Side-chain swaps in an antibody Fv against a Bacteroidota protein

The target is a carboxypeptidase-like regulatory domain-containing protein from Bacteroidota, possibly one domain of it: MKNIILFIPLFLIGLTGFGQENDVATESAFTVEKENKVKILMPGTGTLKGTVYVLNEKNVIPLAFIDIKNGKQLQANKDGYFEVEVDTGNYEISITSAGYKDLIIKDFRIKWGKELTLKVSLANEKGLRKN

The starting Fv, numbered sequentially along each chain: VH: DVQLQESGPSLVKPSQTLSLTCSVTGDSVTGDAWSWIRKFPGNRLEYMGFVRYNGTTNYNPSLKSRISITRDTSKNQYYLDLNSVTTEDTATYYCANSLFEYWGQGTLVTVSA VL: DIVLTQSPATLSVTPGNSVSLSCRASQSVDDTLHWYQQKSHESPRLLIKYATERMSGIPSRFSGSGSGTDFTLSINSVETEDFGMYFCQQLDLNPYTFGGGTKLEIK

Predicted structure:
């Protein structure tokens, strides 16, 4: 069994609120696009990479903050892309940007010598968002 | 072929620092990490930590307040320092590479008054 | 910490017979489980990496299987040089814990 966790906040909340046939995704989420072995091994680490998008759109969110709790903190670049090498472990990861709902990923496993590529989608916050 | 050899004192008093050296010889030792593992009486193995080729470390959280693993790349040597030892630290200490493929012969360290 | 429980603790076997050694993890480690042999007065020797990948120079009578939480090391037609301790180790989550070992001894 692969330890790839497809963690969708709606899925966890959906255990209590799932059942709307015509629902459009309204919460920030992520998917694991692929898992590869790293080309250059740094022992005891794995690599996390991905791109941050506006939920339900092809537009990227530049400069989103990625906080890997007790690991590393970084920003995605102007193309919404991030890449970081982190010690193996279970992490809580927050991905945030002003005007968007936070994405909190719990128990995300970084595996030895593995590279995980995420697609992250952040939902607009209700209320005042600049155009 | 990679060969590893532990060296250091066989007897350490409680509250002192246990210091060991791992000497690495042979082909292609660059680009790896060098680990310390210990085996207690009763055949229990414990991962202690490693130092990577870039000097960064990974430690068993149970030892993090007492352990230091360092390197001297010019001598191809790696070091274990374990502070404030007690008799519970009596064990055979091994060095090994990052995937624990190559192991030294081990050295017994006894902690006693 | 991920606890690896090896069973049985001791396994007595007549040379020529086949045996299986169990390692069970307290949570999934995917396939990042390794098997070691340690004979008396020797250092550990890596036999199998990533649950199933036999190391170069290890006889084909050794094989590993399993994934997730349940893993098995099999030795077909045990030879006298196979007696000793066998340990599993996970490299999924720090601390990279070992199992308690199985002693393979002559019956």
């Amino acid at each position: 069994m692969k330890n790839i966790i497809l963690f969708i906040p709606l899925f966890l909340i959906g255990l209590t609120g799932f059942g709307q046939e015509n629902d459009v995704a309204t919460e920030s989420a992520f998917t694991v696009e692929k898992e590869n072995k790293v080309k250059i091994l740094m022992p005891g680490t794995g690599t996390l990479k991905g791109t941050v998008y506006v939920l339900n759109e092809k537009n990227v969110i530049p400069l989103a903050f990625i906080d890997i709790k007790n690991g590393k903190q970084l920003q995605a670049n102007k193309d919404g892309y991030f890449e970081v090498e982190v010690d193996t472990g279970n992490y809580e990861i927050s991905i945030t940007s002003a005007g968007y709902k936070d994405l909190i990923i719990k128990d995300f496993r970084i595996k030895w010598g593995k590279e995980l590529t995420l697609k992250v989608s952040l939902a607009n916050e209700k209320g005042l968002r600049k155009n | 072929d990679v060969q590893l050899q532990e060296s250091g004192p066989s007897l350490v008093k409680p509250s002192q620092t246990l210091s060991l050296t791992c000497s690495v010889t042979g082909d292609s030792v660059t680009g790896d990490a060098w680990s310390w593992i210990r085996k207690f009486p009763g055949n229990r193995l414990e991962y202690m930590g490693f130092v990577r080729y870039n000097g960064t470390t990974n430690y068993n959280p149970s030892l993090k307040s007492r352990i230091s693993i360092t390197r001297d790349t010019s001598k191809n040597q790696y070091y274990l320092d374990l502070n404030s030892v007690t008799t519970e630290d009596t064990a055979t200490y091994y060095c090994a590479n990052s995937l624990f493929e190559y192991w030294g012969q081990g050295t017994l360290v006894t902690v006693s008054a | 910490d991920i606890v690896l429980t090896q069973s049985p603790a001791t396994l007595s076997v007549t040379p020529g017979n086949s045996v299986s050694l169990s390692c069970r993890a307290s949570q999934s480690v995917d396939d990042t489980l390794h098997w070691y042999q340690q004979k008396s007065h020797e250092s550990p020797r890596l036999l199998i990496k990533y649950a199933t990948e036999r190391m170069s120079g290890i006889p084909s009578r050794f094989s590993g299987s399993g994934s997730g939480t349940d893993f098995t090391l099999s030795i077909n037609s045990v030879e006298t040089e196979d007696f000793g301790m066998y340990f599993c180790q996970q490299l999924d989550l720090n601390p990279y814990t070992f199992g308690g070992g199985t002693k393979l001894e002559i019956k």

All structures and binding outcomes here are computed predictions, with no affinity measurements behind them.

1. Problem: In light-chain CDR-L3, Asp92 lies against target Arg109 in a salt bridge, and Leu93 touches target Gly89. What does D92V/L93I do? Solution: By the model, this variant is far more likely to bind, and it becomes the incumbent. Val92 rests on target Lys111 and forms a backbone-to-backbone hydrogen bond with Trp112. Ile93 covers target Thr88, Gly89 and Arg109, while the light-chain Asn94 backbone gains a hydrogen bond to Thr88. A closer-fitting loop probably outweighs the lost salt bridge, though neither swap can be credited alone.

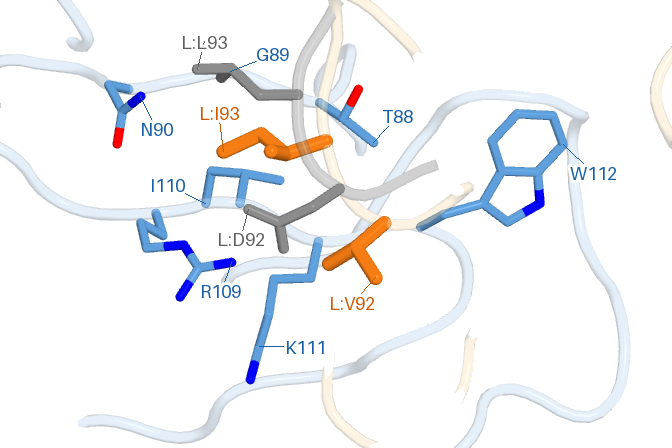
Light-chain D92V/L93I near target Thr88, Gly89, Arg109, Lys111 and Trp112, with old side chains gray, new ones orange and target residues blue. These views use one predicted model apiece and draw its polar contacts as dashes; the text counts only contacts that most of the models share.

2. Problem: Light-chain Leu91, also in CDR-L3, leans on target Trp112. How does L91R fare? Solution: The model rates it more likely to bind, so it is carried forward. Arg91 keeps the Trp112 contact, while light-chain Asp30 loses a salt bridge to target Lys114. Arginine can lie favorably against an aromatic ring, but the contacts alone do not explain the gain.

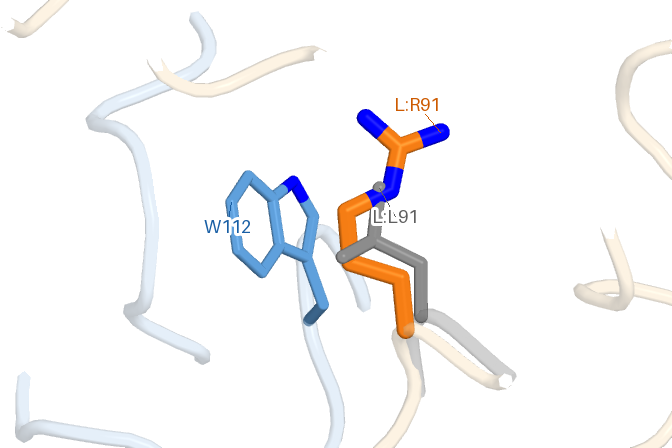
Light-chain L91R beside target Trp112.

3. Problem: Heavy-chain Asn58 in CDR-H2 only grazes target Gly44 and Asp87. What follows from N58L? Solution: Binding becomes far less likely in the model, and the incumbent stays. Leu58 meets Asp87, and heavy-chain Leu99 reaches target Trp112. However, heavy-chain Phe50 loses Trp112, and light-chain Ile93 and Tyr96 lose their contact and hydrogen bond, respectively, with target Thr88. A hydrophobic group beside a carboxylate may unsettle the surrounding fit.

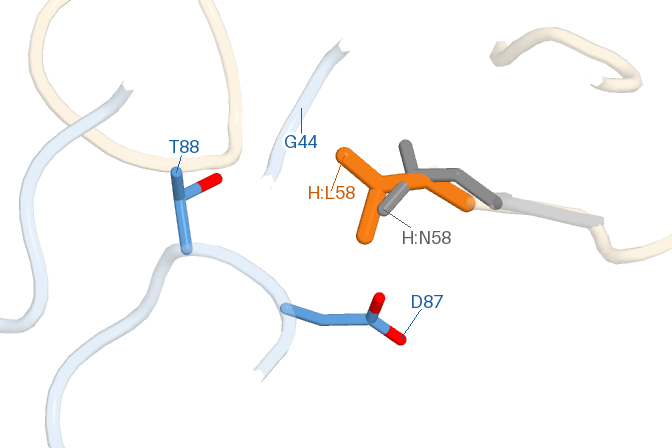
Heavy-chain N58L with target Gly44, Asp87 and Thr88.

4. Problem: Light-chain Val92 touches target Lys111 and shares a backbone hydrogen bond with Trp112. What happens with V92E? Solution: This variant is less likely to bind than the incumbent, by the model. Glu92 keeps both interactions and adds a salt bridge to target Arg109, which light-chain Gln27 and Ile93 also contact. The extra contacts leave the decline unexplained, although stripping water from a carboxylate may cost more than the bridge repays.

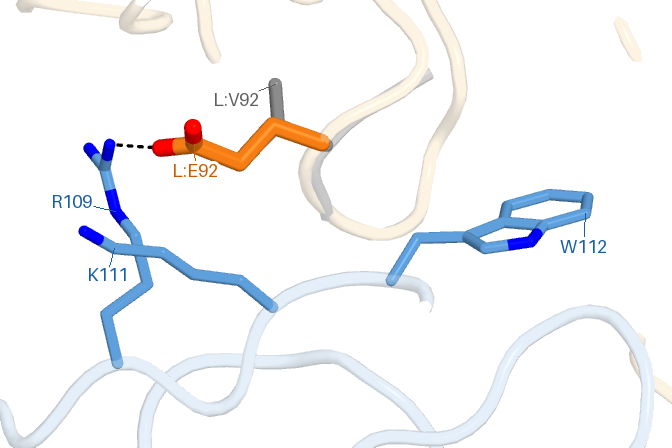
Light-chain V92E among target Arg109, Lys111 and Trp112.

5. Problem: Heavy-chain Tyr53 in CDR-H2 rests on target Met42, and light-chain Tyr96 in CDR-L3 hydrogen-bonds to target Thr88 while touching Trp112. What comes of heavy-chain Y53S/light-chain Y96L? Solution: The model finds the pair far less likely to bind, and it is dropped. Ser53 makes no lasting contact, and Leu96 keeps Trp112 but has no hydroxyl for Thr88. Either loss, or both, could be responsible.

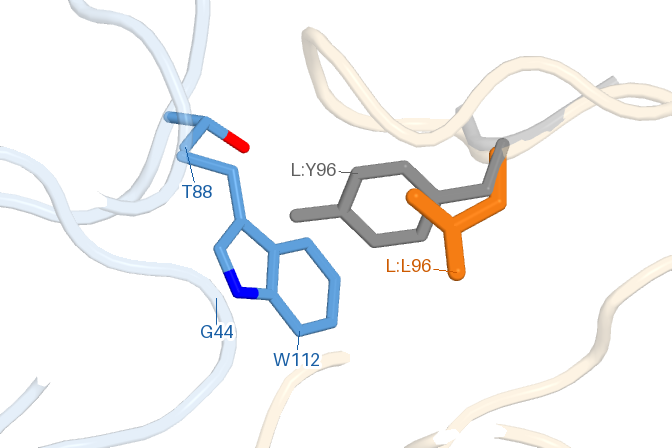
Light-chain Y96L with target Gly44, Thr88 and Trp112.

6. Problem: The incumbent retains light-chain Val92, against target Lys111 and backbone-bonded to Trp112. How does V92Y compare? Solution: It is far less likely to bind, by the model, and is set aside. No reliable bound arrangement emerges, so new contacts cannot be read. The ring may be too bulky where the two backbones meet.

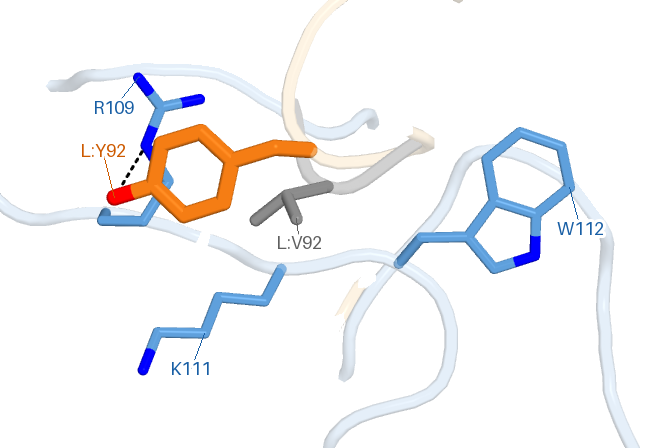
Light-chain V92Y near target Arg109, Lys111 and Trp112.

7. Problem: Heavy-chain Gly31 in CDR-H1 has no stable target contact, while light-chain Ile93 now lies across target Thr88, Gly89 and Lys111. What does heavy-chain G31F/light-chain I93W bring? Solution: The modelled likelihood of binding falls sharply, leaving the incumbent in place. The complex cannot be placed with confidence. Tryptophan may crowd its site, or replacing glycine may strain CDR-H1, and this variant cannot separate the two.

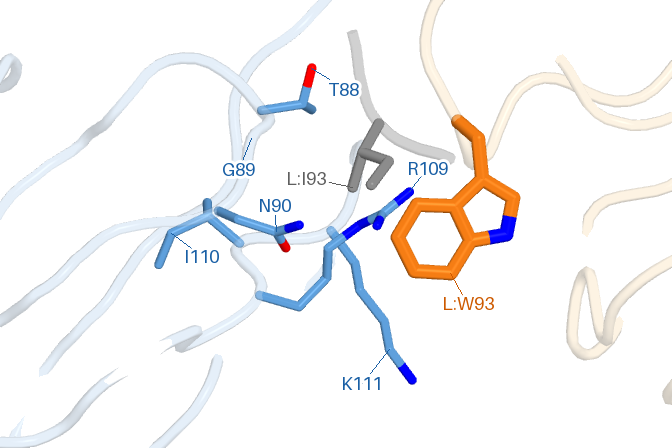
Light-chain I93W near target Thr88, Gly89, Arg109 and Lys111.

8. Problem: Light-chain Tyr96 offers its hydroxyl to target Thr88 and its ring to Trp112. What is the effect of Y96W? Solution: By the model, the variant is much less likely to bind, so tyrosine stays. Its position on the target is uncertain. Tryptophan is larger and carries its hydrogen-bond donor elsewhere, so it probably cannot serve both partners.

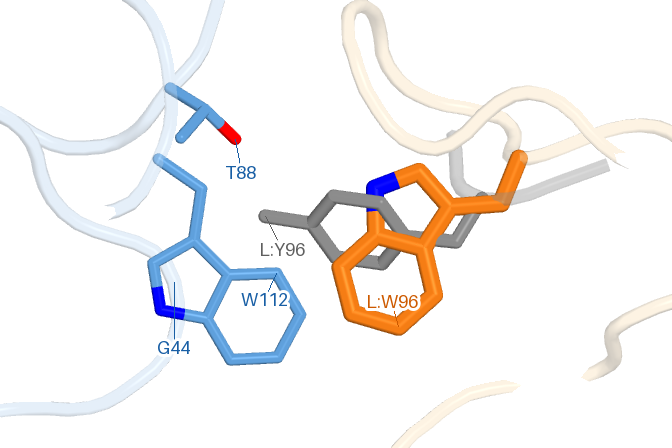
Light-chain Y96W with target Gly44, Thr88 and Trp112.

9. Problem: Heavy-chain Gly31 has no steady partner, and light-chain Asp30 in CDR-L1 forms a salt bridge with target Lys111. How does heavy-chain G31Q/light-chain D30F do? Solution: This combination is far less likely to bind in the model and is not kept. It yields no dependable complex. Phenylalanine cannot pair with lysine's charge as aspartate does, but the loss of Gly31 may also contribute.

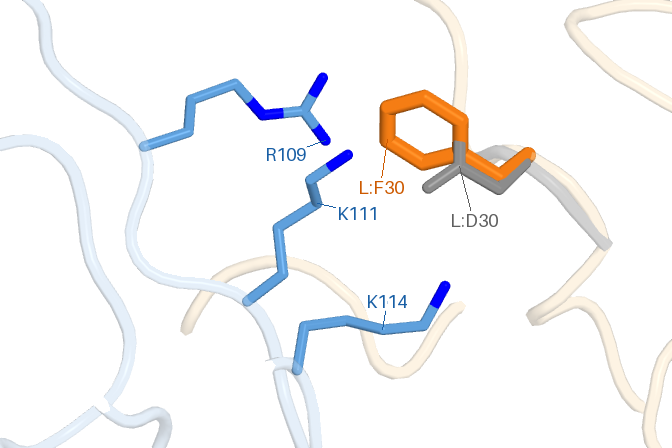
Light-chain D30F, laid onto the earlier design's pose, near target Arg109, Lys111 and Lys114.

10. Problem: Heavy-chain Arg52 in CDR-H2 touches target Met42, hydrogen-bonds to the Pro43 backbone and forms a salt bridge with Asp87. Heavy-chain Asn58 skims target Gly44 and Asp87. What about R52A/N58L? Solution: The model makes binding far less likely, and the incumbent holds. No trustworthy docking results. Alanine cannot reproduce arginine's polar interactions, but N58L already fares poorly alone, so the share due to R52A is unknown.

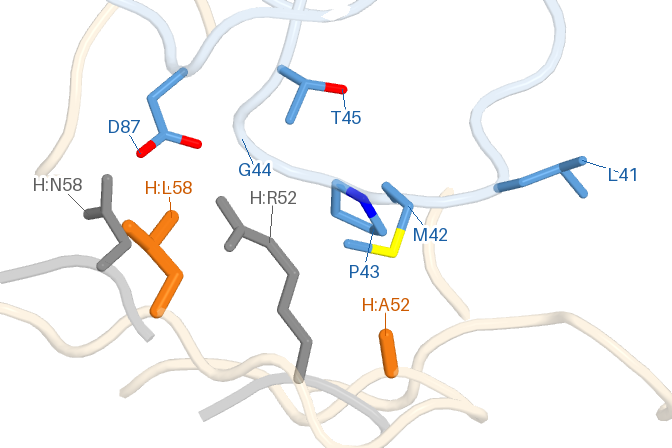
Heavy-chain R52A/N58L near target Met42, Pro43, Gly44 and Asp87.

11. Problem: Light-chain Ile93 spans target Thr88, Gly89 and Lys111. What does I93H do by itself? Solution: The variant is far less likely to bind, by the model, and isoleucine is retained. The bound geometry is unresolved. A flat, polar ring probably fits this patch less well than a branched aliphatic side chain.

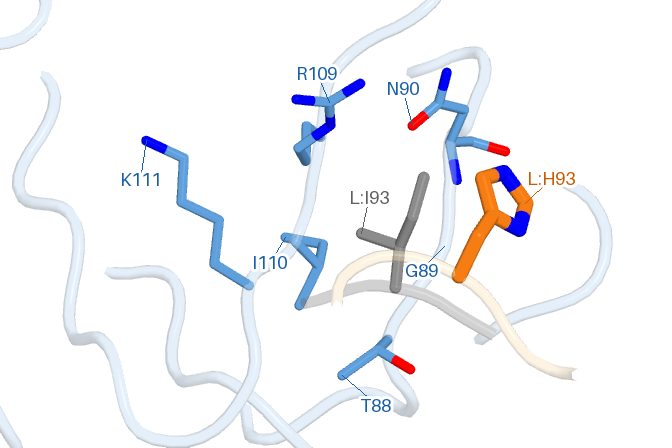
Light-chain I93H near target Thr88, Gly89, Arg109 and Lys111.

12. Problem: Light-chain Tyr96 links target Thr88, by a hydrogen bond, with Trp112, by packing. How does Y96P turn out? Solution: Modelled binding is much less likely than for the incumbent. Pro96 still touches Trp112, but the Thr88 bond is gone. Light-chain Gln27 and Ile93 gain contacts with target Arg109, and light-chain Asn94 bonds to the target Gly44 backbone. These apparently fail to replace the hydroxyl that leucine and tryptophan also lack.

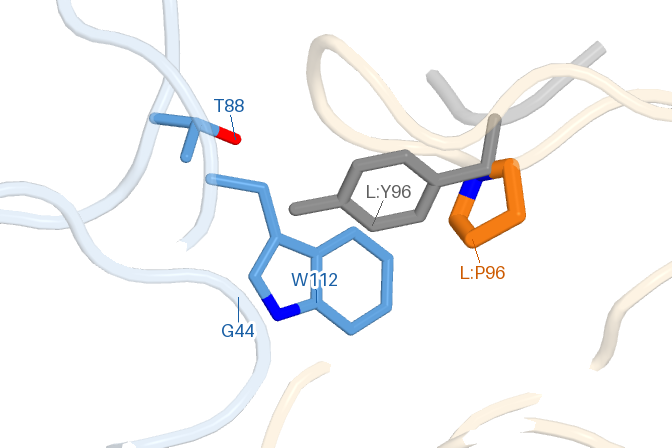
Light-chain Y96P with target Gly44, Thr88 and Trp112.

13. Problem: Heavy-chain Ser98 in CDR-H3 sits against target Pro43. What changes with S98Y? Solution: By the model, binding is far less likely, so serine remains. Tyr98 reaches target Pro43, Gly44 and Trp112, and heavy-chain Arg52, Tyr53 and Asn54 add contacts along target Met42 to Gly44. Yet heavy-chain Phe50 loses Pro43 and Trp112, and light-chain Arg91 loses Trp112. The large ring seems to displace better-fitting neighbors.

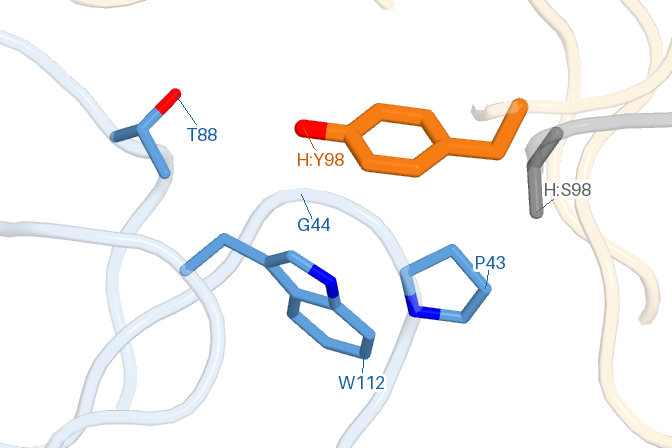
Heavy-chain S98Y among target Pro43, Gly44, Thr88 and Trp112.

14. Problem: Light-chain Asn94 in CDR-L3 hydrogen-bonds through its backbone to target Thr88. What results from N94T? Solution: The model judges it far less likely to bind, and the incumbent stands. No convincing complex is predicted. Threonine branches next to the backbone and may disfavor the loop shape that this bond needs.

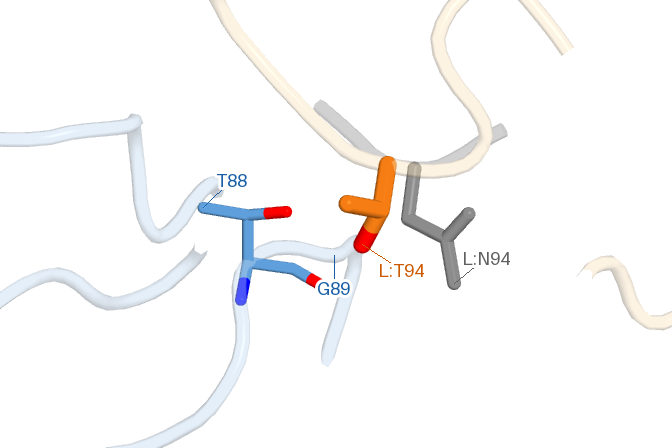
Light-chain N94T, laid onto the earlier design's pose, beside target Thr88 and Gly89.

15. Problem: Light-chain Thr32 in CDR-L1 makes no persistent contact with the target. Where does T32N lead? Solution: This variant is more likely to bind, by the model, and becomes the incumbent. Asn32 just brushes target Trp112. Its amide may help complete the surface around that ring, but so faint a contact hardly explains the improvement.

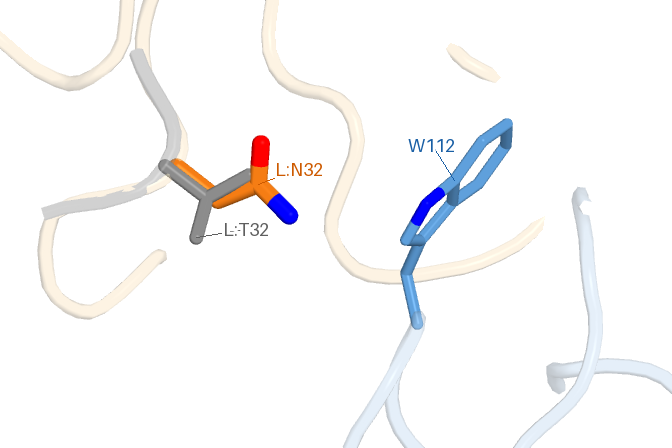
Light-chain T32N beside target Trp112.

The best design overall carries light-chain T32N/L91R/D92V/L93I and an unchanged heavy chain. It has a confidently predicted interface and, by the model, is far more likely to bind than the start: VH: DVQLQESGPSLVKPSQTLSLTCSVTGDSVTGDAWSWIRKFPGNRLEYMGFVRYNGTTNYNPSLKSRISITRDTSKNQYYLDLNSVTTEDTATYYCANSLFEYWGQGTLVTVSA VL: DIVLTQSPATLSVTPGNSVSLSCRASQSVDDNLHWYQQKSHESPRLLIKYATERMSGIPSRFSGSGSGTDFTLSINSVETEDFGMYFCQQRVINPYTFGGGTKLEIK

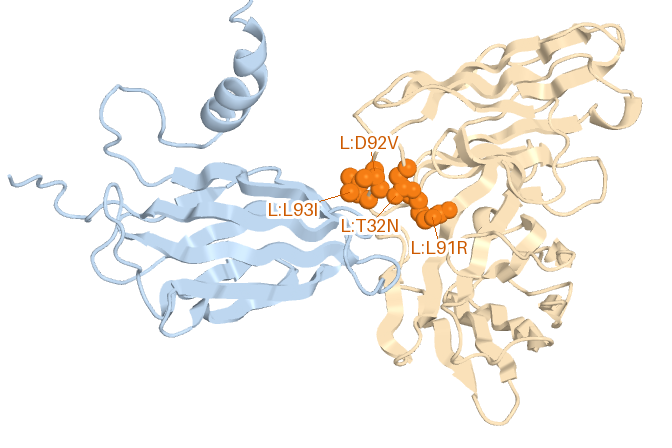
The whole final complex, with the target pale blue, the binder pale orange and side chains that differ from the start as orange spheres.

What does this target want from a binder? The predictions favor a close CDR-L3 fit against target Thr88, Gly89, Lys111 and Trp112. On the light chain, that means compact, branched hydrophobic residues at 92 and 93, Asn94 with its backbone bond, and Tyr96 supplying both ring and hydroxyl. Arg91 and Asn32 are preferred beside Trp112. Light-chain Ser28 bonds through its backbone to target Arg109, and Asp30 pairs with Lys111, though it also lies near the like-charged target Glu35.

On the heavy chain, the favored design surrounds target Met42 and Pro43 with small Ala33 and Ser98, aromatic Phe50 and Tyr53, and Arg52, whose positive charge meets target Asp87. The predictions argue against glutamate or tyrosine at light-chain 92, histidine at 93, threonine at 94 and replacing Tyr96, as well as leucine at heavy-chain 58 and tyrosine at heavy-chain 98. Preserving the fit around target Thr88 and Trp112 appears to matter more than adding contacts.